# A nanobody interface on the MTTase N-terminal domain

The surface this nanobody covers spans helices, neighbouring strands and connecting loops, with hydrophobic side chains lying among charged ones. It belongs to the MTTase N-terminal domain of tRNA-2-methylthio-N(6)-dimethylallyladenosine synthase from Bifidobacterium longum.

Target sequence: GVFHIHTLGCQMNVHDSERIAGVLEANGYVPATEDQINDNDLDLLVLNTCAVRENAAERMYGTIGRFNRVKLVRPNLQIAVGGCMAQLDRKKIADTAPWVSAVFGTKNIEDLPKLLDQNRA

Starting nanobody (VHH, 122 residues): QVQLVESGGGVVQAGGSLRLSCAASGSTSFKYIMAWYRQAPGNVRRLVAAIESGTGVANYEDSVRGRFTISRDNAENTVSLQMNSLKPEDTAIYYCNVARFYAKTGDFYESWGQGTQVTVSS

A model of the two together, with the target as the first chain:
């Protein structure tokens, strides 16, 4: 599938974003072209969260909540939430945001393709 | 910046129908989600129905499914909500909403109309 990775709340997680992209590419995903990003023609959107800034949790949950309406009209779009804040709040995210297709932490980036496959359908 | 103007609200007897319209003006060169929300007195604003521009894919809150139909007129740049089999509990201010997710930046843009009152009497 076609993917895009966006870092929420800070730009400091470039290394983790590169790891995520590498894992996805190794599993048959391809990065979105600029036209695909501009048209939101994605199969997977990865939100890479940051725990460093004040109100990071509030910002993360606010952004995740807004995606509920996107999933209503794009049910095939998978949304994955990862990064430092997802590592801390994994269960709470899964419990409060069922429209999120996968929640993964900094310690299990390699599990992302498996988590996405479990939620396909 | 998209400006939204709702119309079509009013008073109707239970079991009746109304058609709400929302005209969008401004830049609409990208895919976006148009939606209707409603707010009854003393309650939070709740999603009623949404439709994505371009694809025409629509979805509904369970309490209105089968009774309400959201549609978009691409030529007029309007979204409509056909409300059939109206019940007193449908009484609310109905708000038009437009939203766009920008995958490149992660930003979420939205704009709201001023609302139109729908009152369903027994």
């Amino acid at each position: 599938g076609v993917f895009h990775i966006h870092t929420l709340g800070c730009q400091m997680n470039v290394h983790d974003s590169e790891r995520i992209a590498g894992v996805l590419e190794a599993n048959g995903y391809v990065p979105a072209t600029e036209d695909q990003i501009n048209d939101n023609d994605l199969d997977l959107l990865v939100l890479n969260t940051c725990a460093v800034r004040e109100n990071a949790a509030e910002r993360m949950y606010g952004t995740i909540g807004r995606f509920n309406r996107v999933k209503l009209v794009r049910p095939n779009l998978q949304i994955a939430v990862g990064g430092c804040m997802a590592q801390l709040d994994r269960k709470k995210i899964a419990d409060t945001a069922p429209w999120v297709s996968a929640v993964f932490g900094t310690k299990n980036i390699e599990d992302l393709p498996k988590l996405l496959d479990q939620n396909r359908a | 910046q998209v400006q939204l103007v709702e119309s079509g609200g009013g008073v109707v007897q239970a079991g009746g129908s109304l058609r709400l319209s929302c005209a969008a003006s401004g830049s609409t060169s990208f895919k976006y989600i148009m939606a209707w929300y409603r707010q009854a007195p003393g309650n939070v604003r709740r999603l009623v129905a949404a439709i994505e521009s371009g694809t025409g894919v629509a979805n509904y809150e369970d309490s209105v499914r089968g009774r309400f139909t959201i549609s978009r007129d691409n030529a007029e740049n309007t979204v409509s909500l056909q409300m059939n089999s109206l019940k007193p509990e449908d009484t609310a201010i109905y708000y038009c909403n437009v939203a766009r997710f920008y995958a490149k930046t992660g930003d979420f843009y939205e704009s709201w109309g001023q609302g139109t009152q729908v009152t369903v009497s027994s």

All structures and changes in binding described here are predictions, not measurements. Numbering runs sequentially along each chain and follows no antibody scheme. Each mutant is built from and compared with the parent, the best design up to that point.

## CDR3 at the target's strands

The first mutant, K104R with G106L, is predicted to bind more tightly than the parent. Binder G106 in CDR3 only grazes target H6, whereas leucine lies against target H6, L8, L47 and T63. Nearby, R104 keeps the lysine's salt bridge to target E34 and its contact with I37, and adds a hydrogen bond to target N38 and a backbone hydrogen bond to H6. Both the hydrophobic burial and the new bonds could help, and this mutant cannot separate them. Both substitutions carry forward.

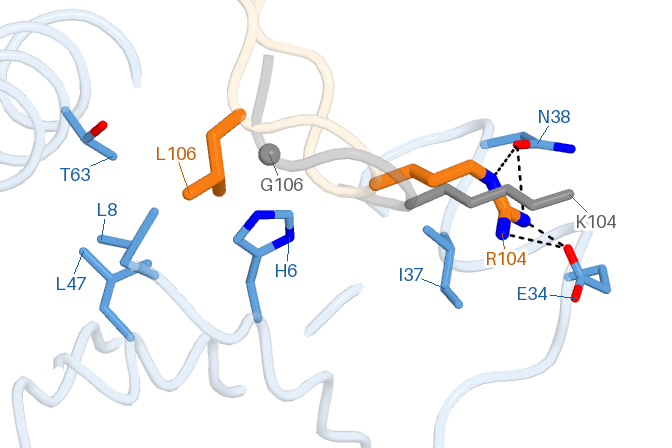
K104R and G106L beside target H6, L8, E34, I37, N38, L47 and T63, with old side chains in gray, new ones in orange and target residues in blue. The close-ups each come from a single predicted structure, whose polar contacts are dashed; a bond that most other predictions lack is treated as absent in the text.

## Around target R69 and V73

Taken as a pair, K31L and A99G may well loosen binding relative to the parent, according to the prediction. Binder K31 in CDR1 forms a salt bridge with target D41 but also sits near the like charge of target R74; leucine has no lasting contact at all. In CDR3, glycine gives up the alanine's faint touch on target R69. Any relief from repulsion apparently fails to offset the lost contacts or the extra flexibility of glycine.

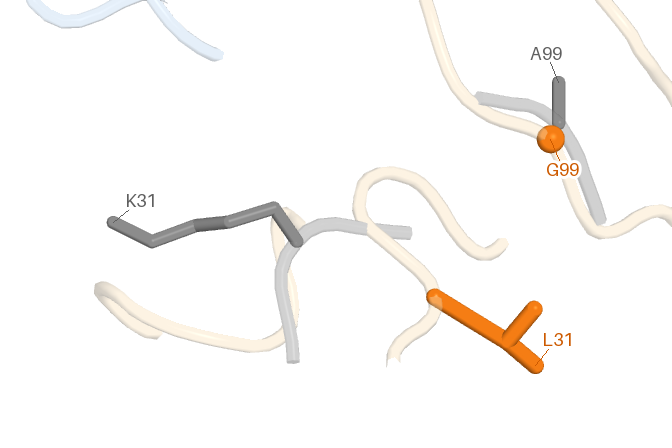
K31L and A99G, with the old binder laid onto the new pose and no target residue near enough to draw.

So, E110W versus the parent: the mutant's predicted binding is far weaker. Binder E110 in CDR3 forms a salt bridge with target R69, and with tryptophan there the nanobody cannot be placed reliably. The likely cause is the loss of the negative charge that complements the arginine, perhaps compounded by the bulky ring.

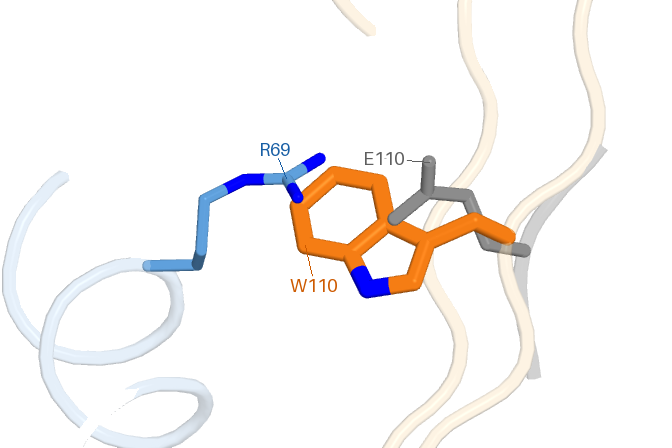
E110W laid onto the parent's pose, beside target R69.

Next is A50Y, predicted to be looser than the parent. Binder A50 in CDR2 scarcely reaches target V73, and tyrosine makes fuller contact with it. Binder F108 also gains target V70, but binder I33 loses that residue, framework L47 leaves target L72, and the bridge from binder K31 to target D41 breaks. The larger side chain seems to win its contact by displacing the surrounding interface.

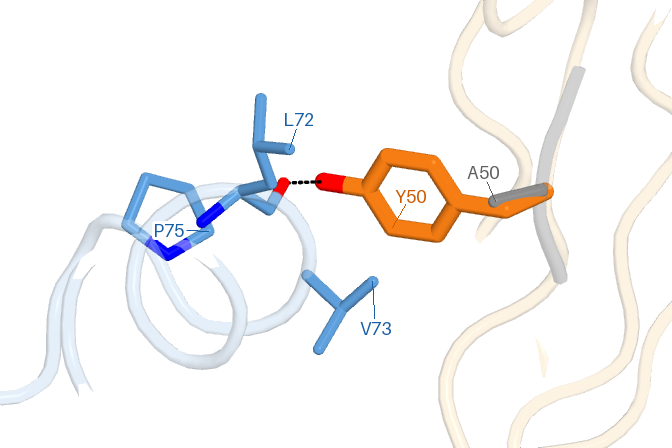
A50Y near target L72, V73 and P75, with the old binder laid onto the new pose.

## CDR1 and the CDR3 contact surface

Taken together, K31R and L106G are expected to bind the target less tightly than the parent does. Binder R31 behaves like the lysine, bridging to target D41 while staying near R74. Glycine at 106 gives up the leucine's packing against target H6, L8, L47 and T63, leaving a trace of contact with H6. Binder R104 also loses its backbone bond to target H6 and its contact with I37. Since the contacts at 31 are unchanged, the missing leucine is the likelier cause.

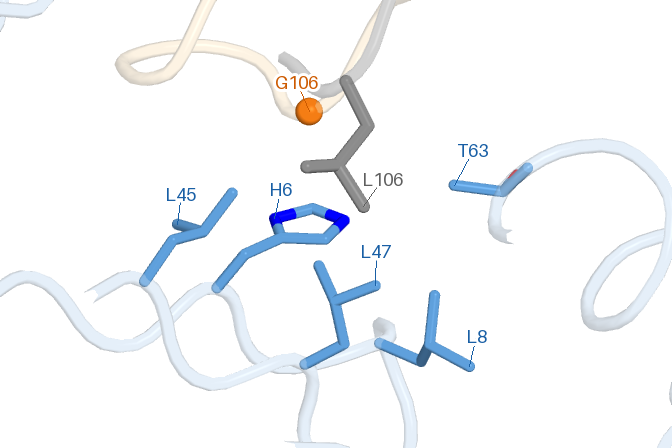
L106G with target H6, L8, L45, L47 and T63.

For I33W with F101Y versus the parent, the prediction is weaker binding. In CDR1, tryptophan keeps target V73 but trades V70 for R74. In CDR3, tyrosine retains the backbone hydrogen bond to target N40 and the contacts with F67 and V70, but leaves L45 and T63 and leans against N40. Binder N97 also loses its hydrogen bond to target R69. The added bulk at 33 or the hydroxyl at 101 may fit poorly on these largely hydrophobic patches.

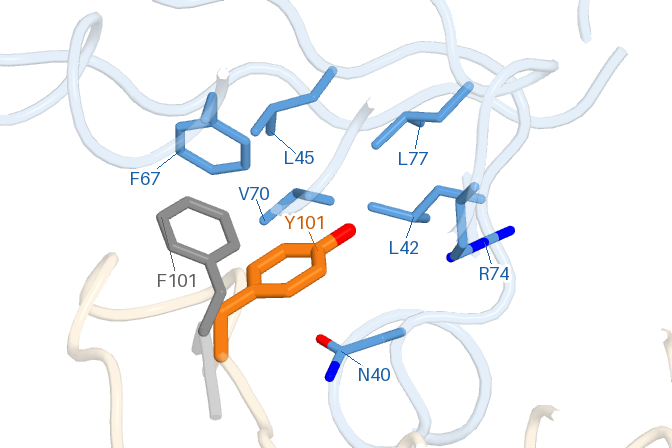
F101Y among target N40, L42, L45, F67, V70, R74 and L77.

A103L with E110T comes out looser than the parent in the prediction. Binder L103 touches target N40, L42 and F67, but lacks the alanine's backbone hydrogen bond to N40. T110 hardly reaches target R69 and cannot form a salt bridge. The new hydrophobic contacts apparently do not repay the lost polar ones, though the cost cannot be assigned to either CDR3 substitution.

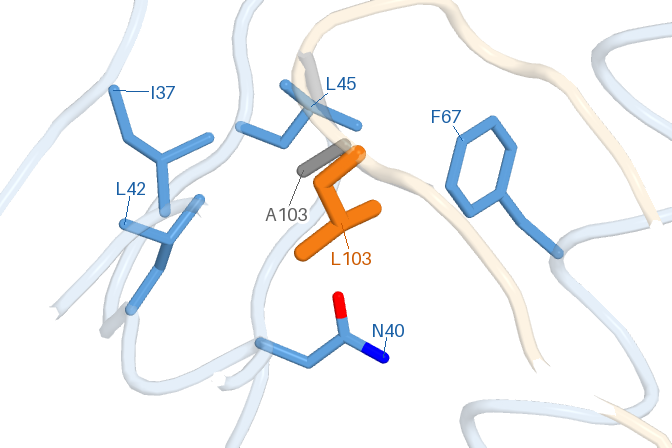
A103L beside target I37, N40, L42, L45 and F67.

Taken alone, L106H is predicted to bind far less tightly than the parent. Histidine makes a backbone hydrogen bond to target H6 but loses the leucine's packing across H6, L8, L47 and T63. As with glycine here, binder R104 loses its hold on target H6 and I37. This mutant isolates position 106, and suggests that the patch needs an aliphatic side chain, which may also steady the adjacent stretch of CDR3.

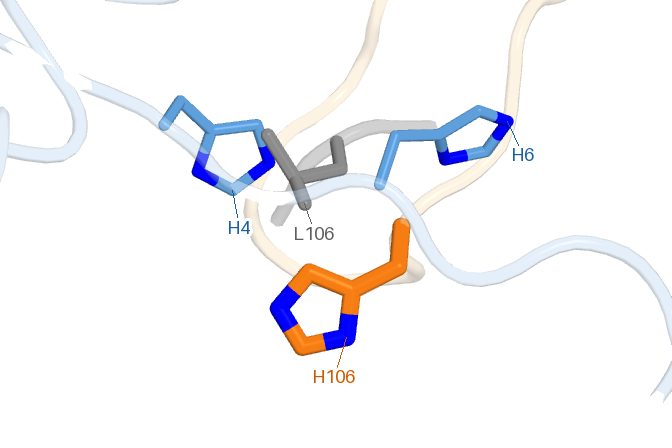
L106H near target H4 and H6, with the old binder laid onto the new pose.

So, I33V with R104K versus the parent: modelled binding is weaker. The shorter binder V33 keeps target V73 but no longer reaches V70. K104 preserves the salt bridge to target E34 and loses the arginine's contacts with H6, I37 and N38. Arginine may therefore offer more than its charge, although the reduced packing at 33 could also explain the result.

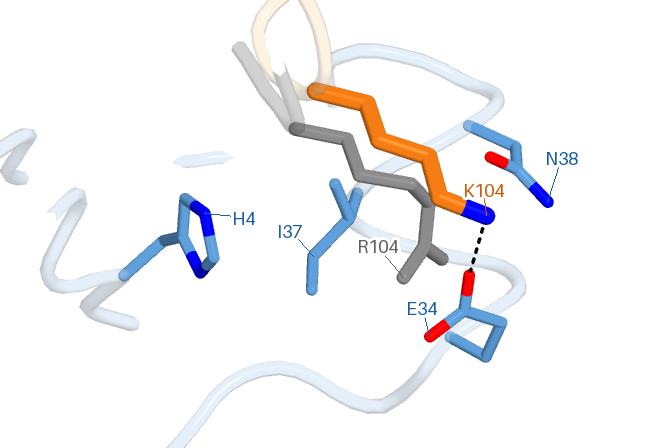
R104K with target H4, E34, I37 and N38.

## CDR2 and CDR3 across the binding face

E52P with E110Y is flagged as far looser than the parent in predicted binding. In the parent, binder E52 in CDR2 rests against target V73 and forms a salt bridge with R74, while binder E110 pairs with target R69. The mutant removes both acids and has no dependable binding geometry. Lost charge pairing is a plausible cause, and proline may also distort CDR2.

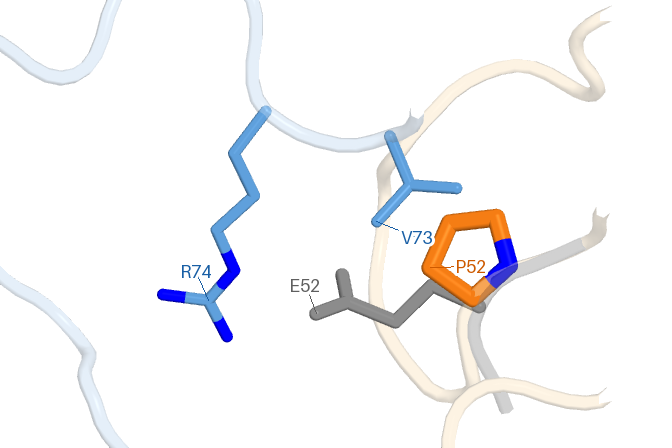
E52P laid onto the parent's pose, beside target V73 and R74.

Taken as a pair, A50W and A103Q are expected to leave binding much weaker than the parent's. Binder A50 lies just at the edge of target V73, and A103 makes a backbone hydrogen bond to target N40. The mutant's placement is too uncertain for its contacts to explain the result. Crowding is a reasonable guess, since the earlier mutants with larger residues at these positions also fare worse.

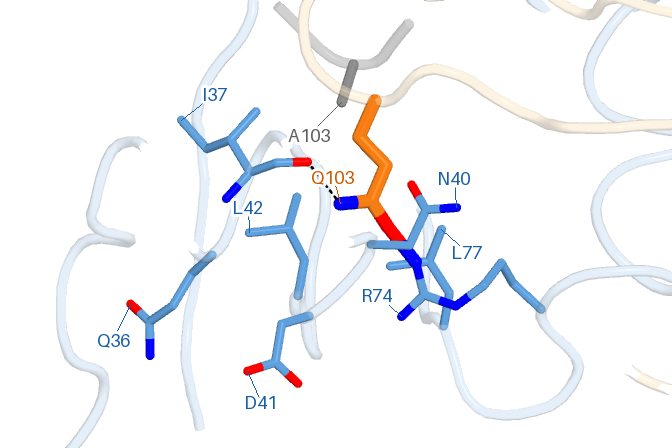
A103Q with target Q36, I37, N40, D41, L42, R74 and L77.

For L106A with F108D versus the parent, computed binding is far weaker. In the parent, binder L106 covers target H6, L8, L47 and T63, and binder F108 lies along target R66 and R69. The mutant settles into no reliable position. Alanine is probably too short for the leucine's patch, and aspartate, though opposite in charge to the arginines, lacks the ring's broad surface. Either loss could matter.

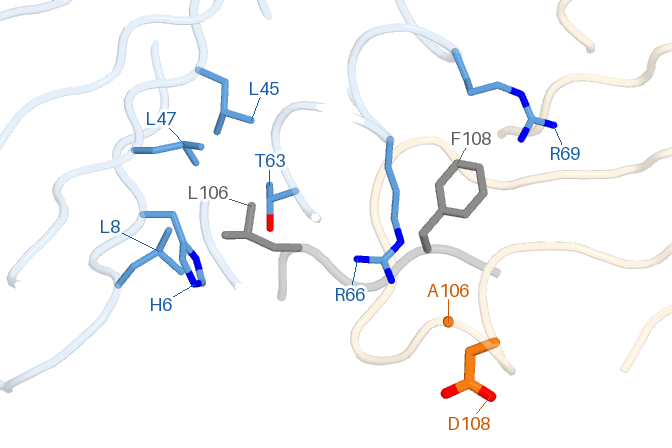
L106A and F108D laid onto the parent's pose, with target H6, L8, L45, L47, T63, R66 and R69.

Next is A103N with E110Y, predicted to be far looser than the parent. Asparagine enlarges the binder residue bonded to target N40, and tyrosine removes the charge facing target R69. No trustworthy complex emerges, so the two effects stay unresolved, but the result agrees with the other replacements of E110.

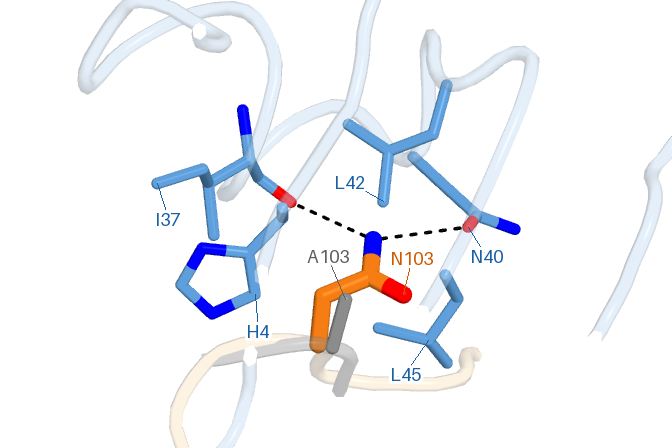
A103N with target H4, I37, N40, L42 and L45.

Taken together, E52D and S53G in CDR2 are expected to tighten binding relative to the parent. Aspartate keeps the contact with target V73 and the salt bridge to R74, though it no longer lies along that arginine. Neither serine nor glycine at 53 holds a lasting contact. Binder N59 gains packing against target L72, while binder K31, L47 and F101 lose target D41, L72 and V70 respectively. These contacts do not explain the gain; the shorter acid or the flexible glycine may let the loop sit more comfortably. Both substitutions carry forward.

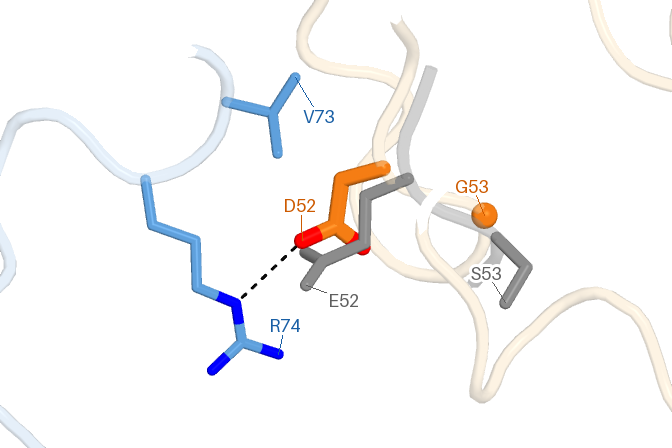
E52D and S53G beside target V73 and R74.

So, A99M versus the parent: the mutant's predicted binding is tighter. Binder A99 in CDR3 only brushes target R69, whereas methionine rests against both R69 and V70. Nearby, binder F101 gains packing against target N40 and V70 but leaves L45, binder L106 gains target F67, and binder F108 leaves target R69. The long, flexible hydrophobic side chain probably fills space that alanine leaves open beside the helix. The substitution is kept.

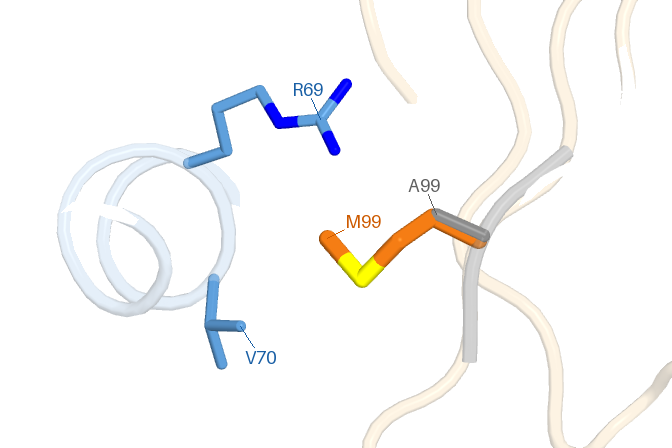
A99M beside target R69 and V70.

## The whole interface

The best design carries E52D, S53G, A99M, K104R and G106L. It is predicted to bind far more tightly than the starting nanobody, and its interface is modelled with confidence.

Final nanobody: QVQLVESGGGVVQAGGSLRLSCAASGSTSFKYIMAWYRQAPGNVRRLVAAIDGGTGVANYEDSVRGRFTISRDNAENTVSLQMNSLKPEDTAIYYCNVMRFYARTLDFYESWGQGTQVTVSS

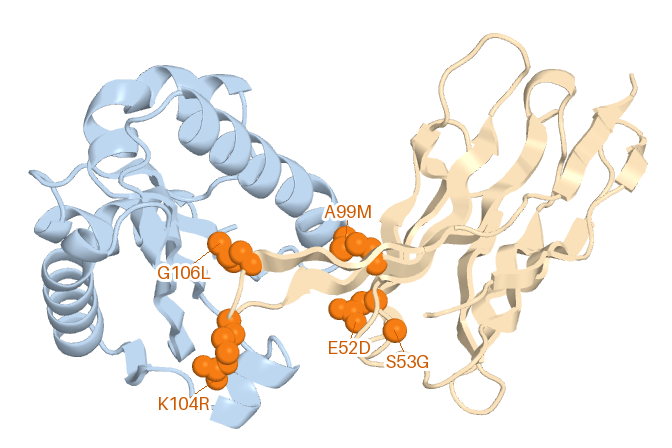
The final complex, with the target in pale blue, the binder in pale orange and the side chains that differ from the start as orange spheres.

The predictions favor a binder whose CDR3 supplies most of the hydrophobic contact. The clearest cases are leucine at 106, over target H6, L47, T63 and F67, and methionine at 99, against target R69 and V70. Binder F101, F108 and I33 also appear worth keeping, although they change only in double mutants.

Around that packing, the predictions favor complementary charges: glutamate at binder 110 for target R69, arginine at 104 for target E34, and aspartate at 52, with glycine beside it, for target R74. They disfavor removing either acid, placing a small or polar residue at 106, and enlarging the alanines at 50 and 103, where new contacts tend to come at the expense of existing ones.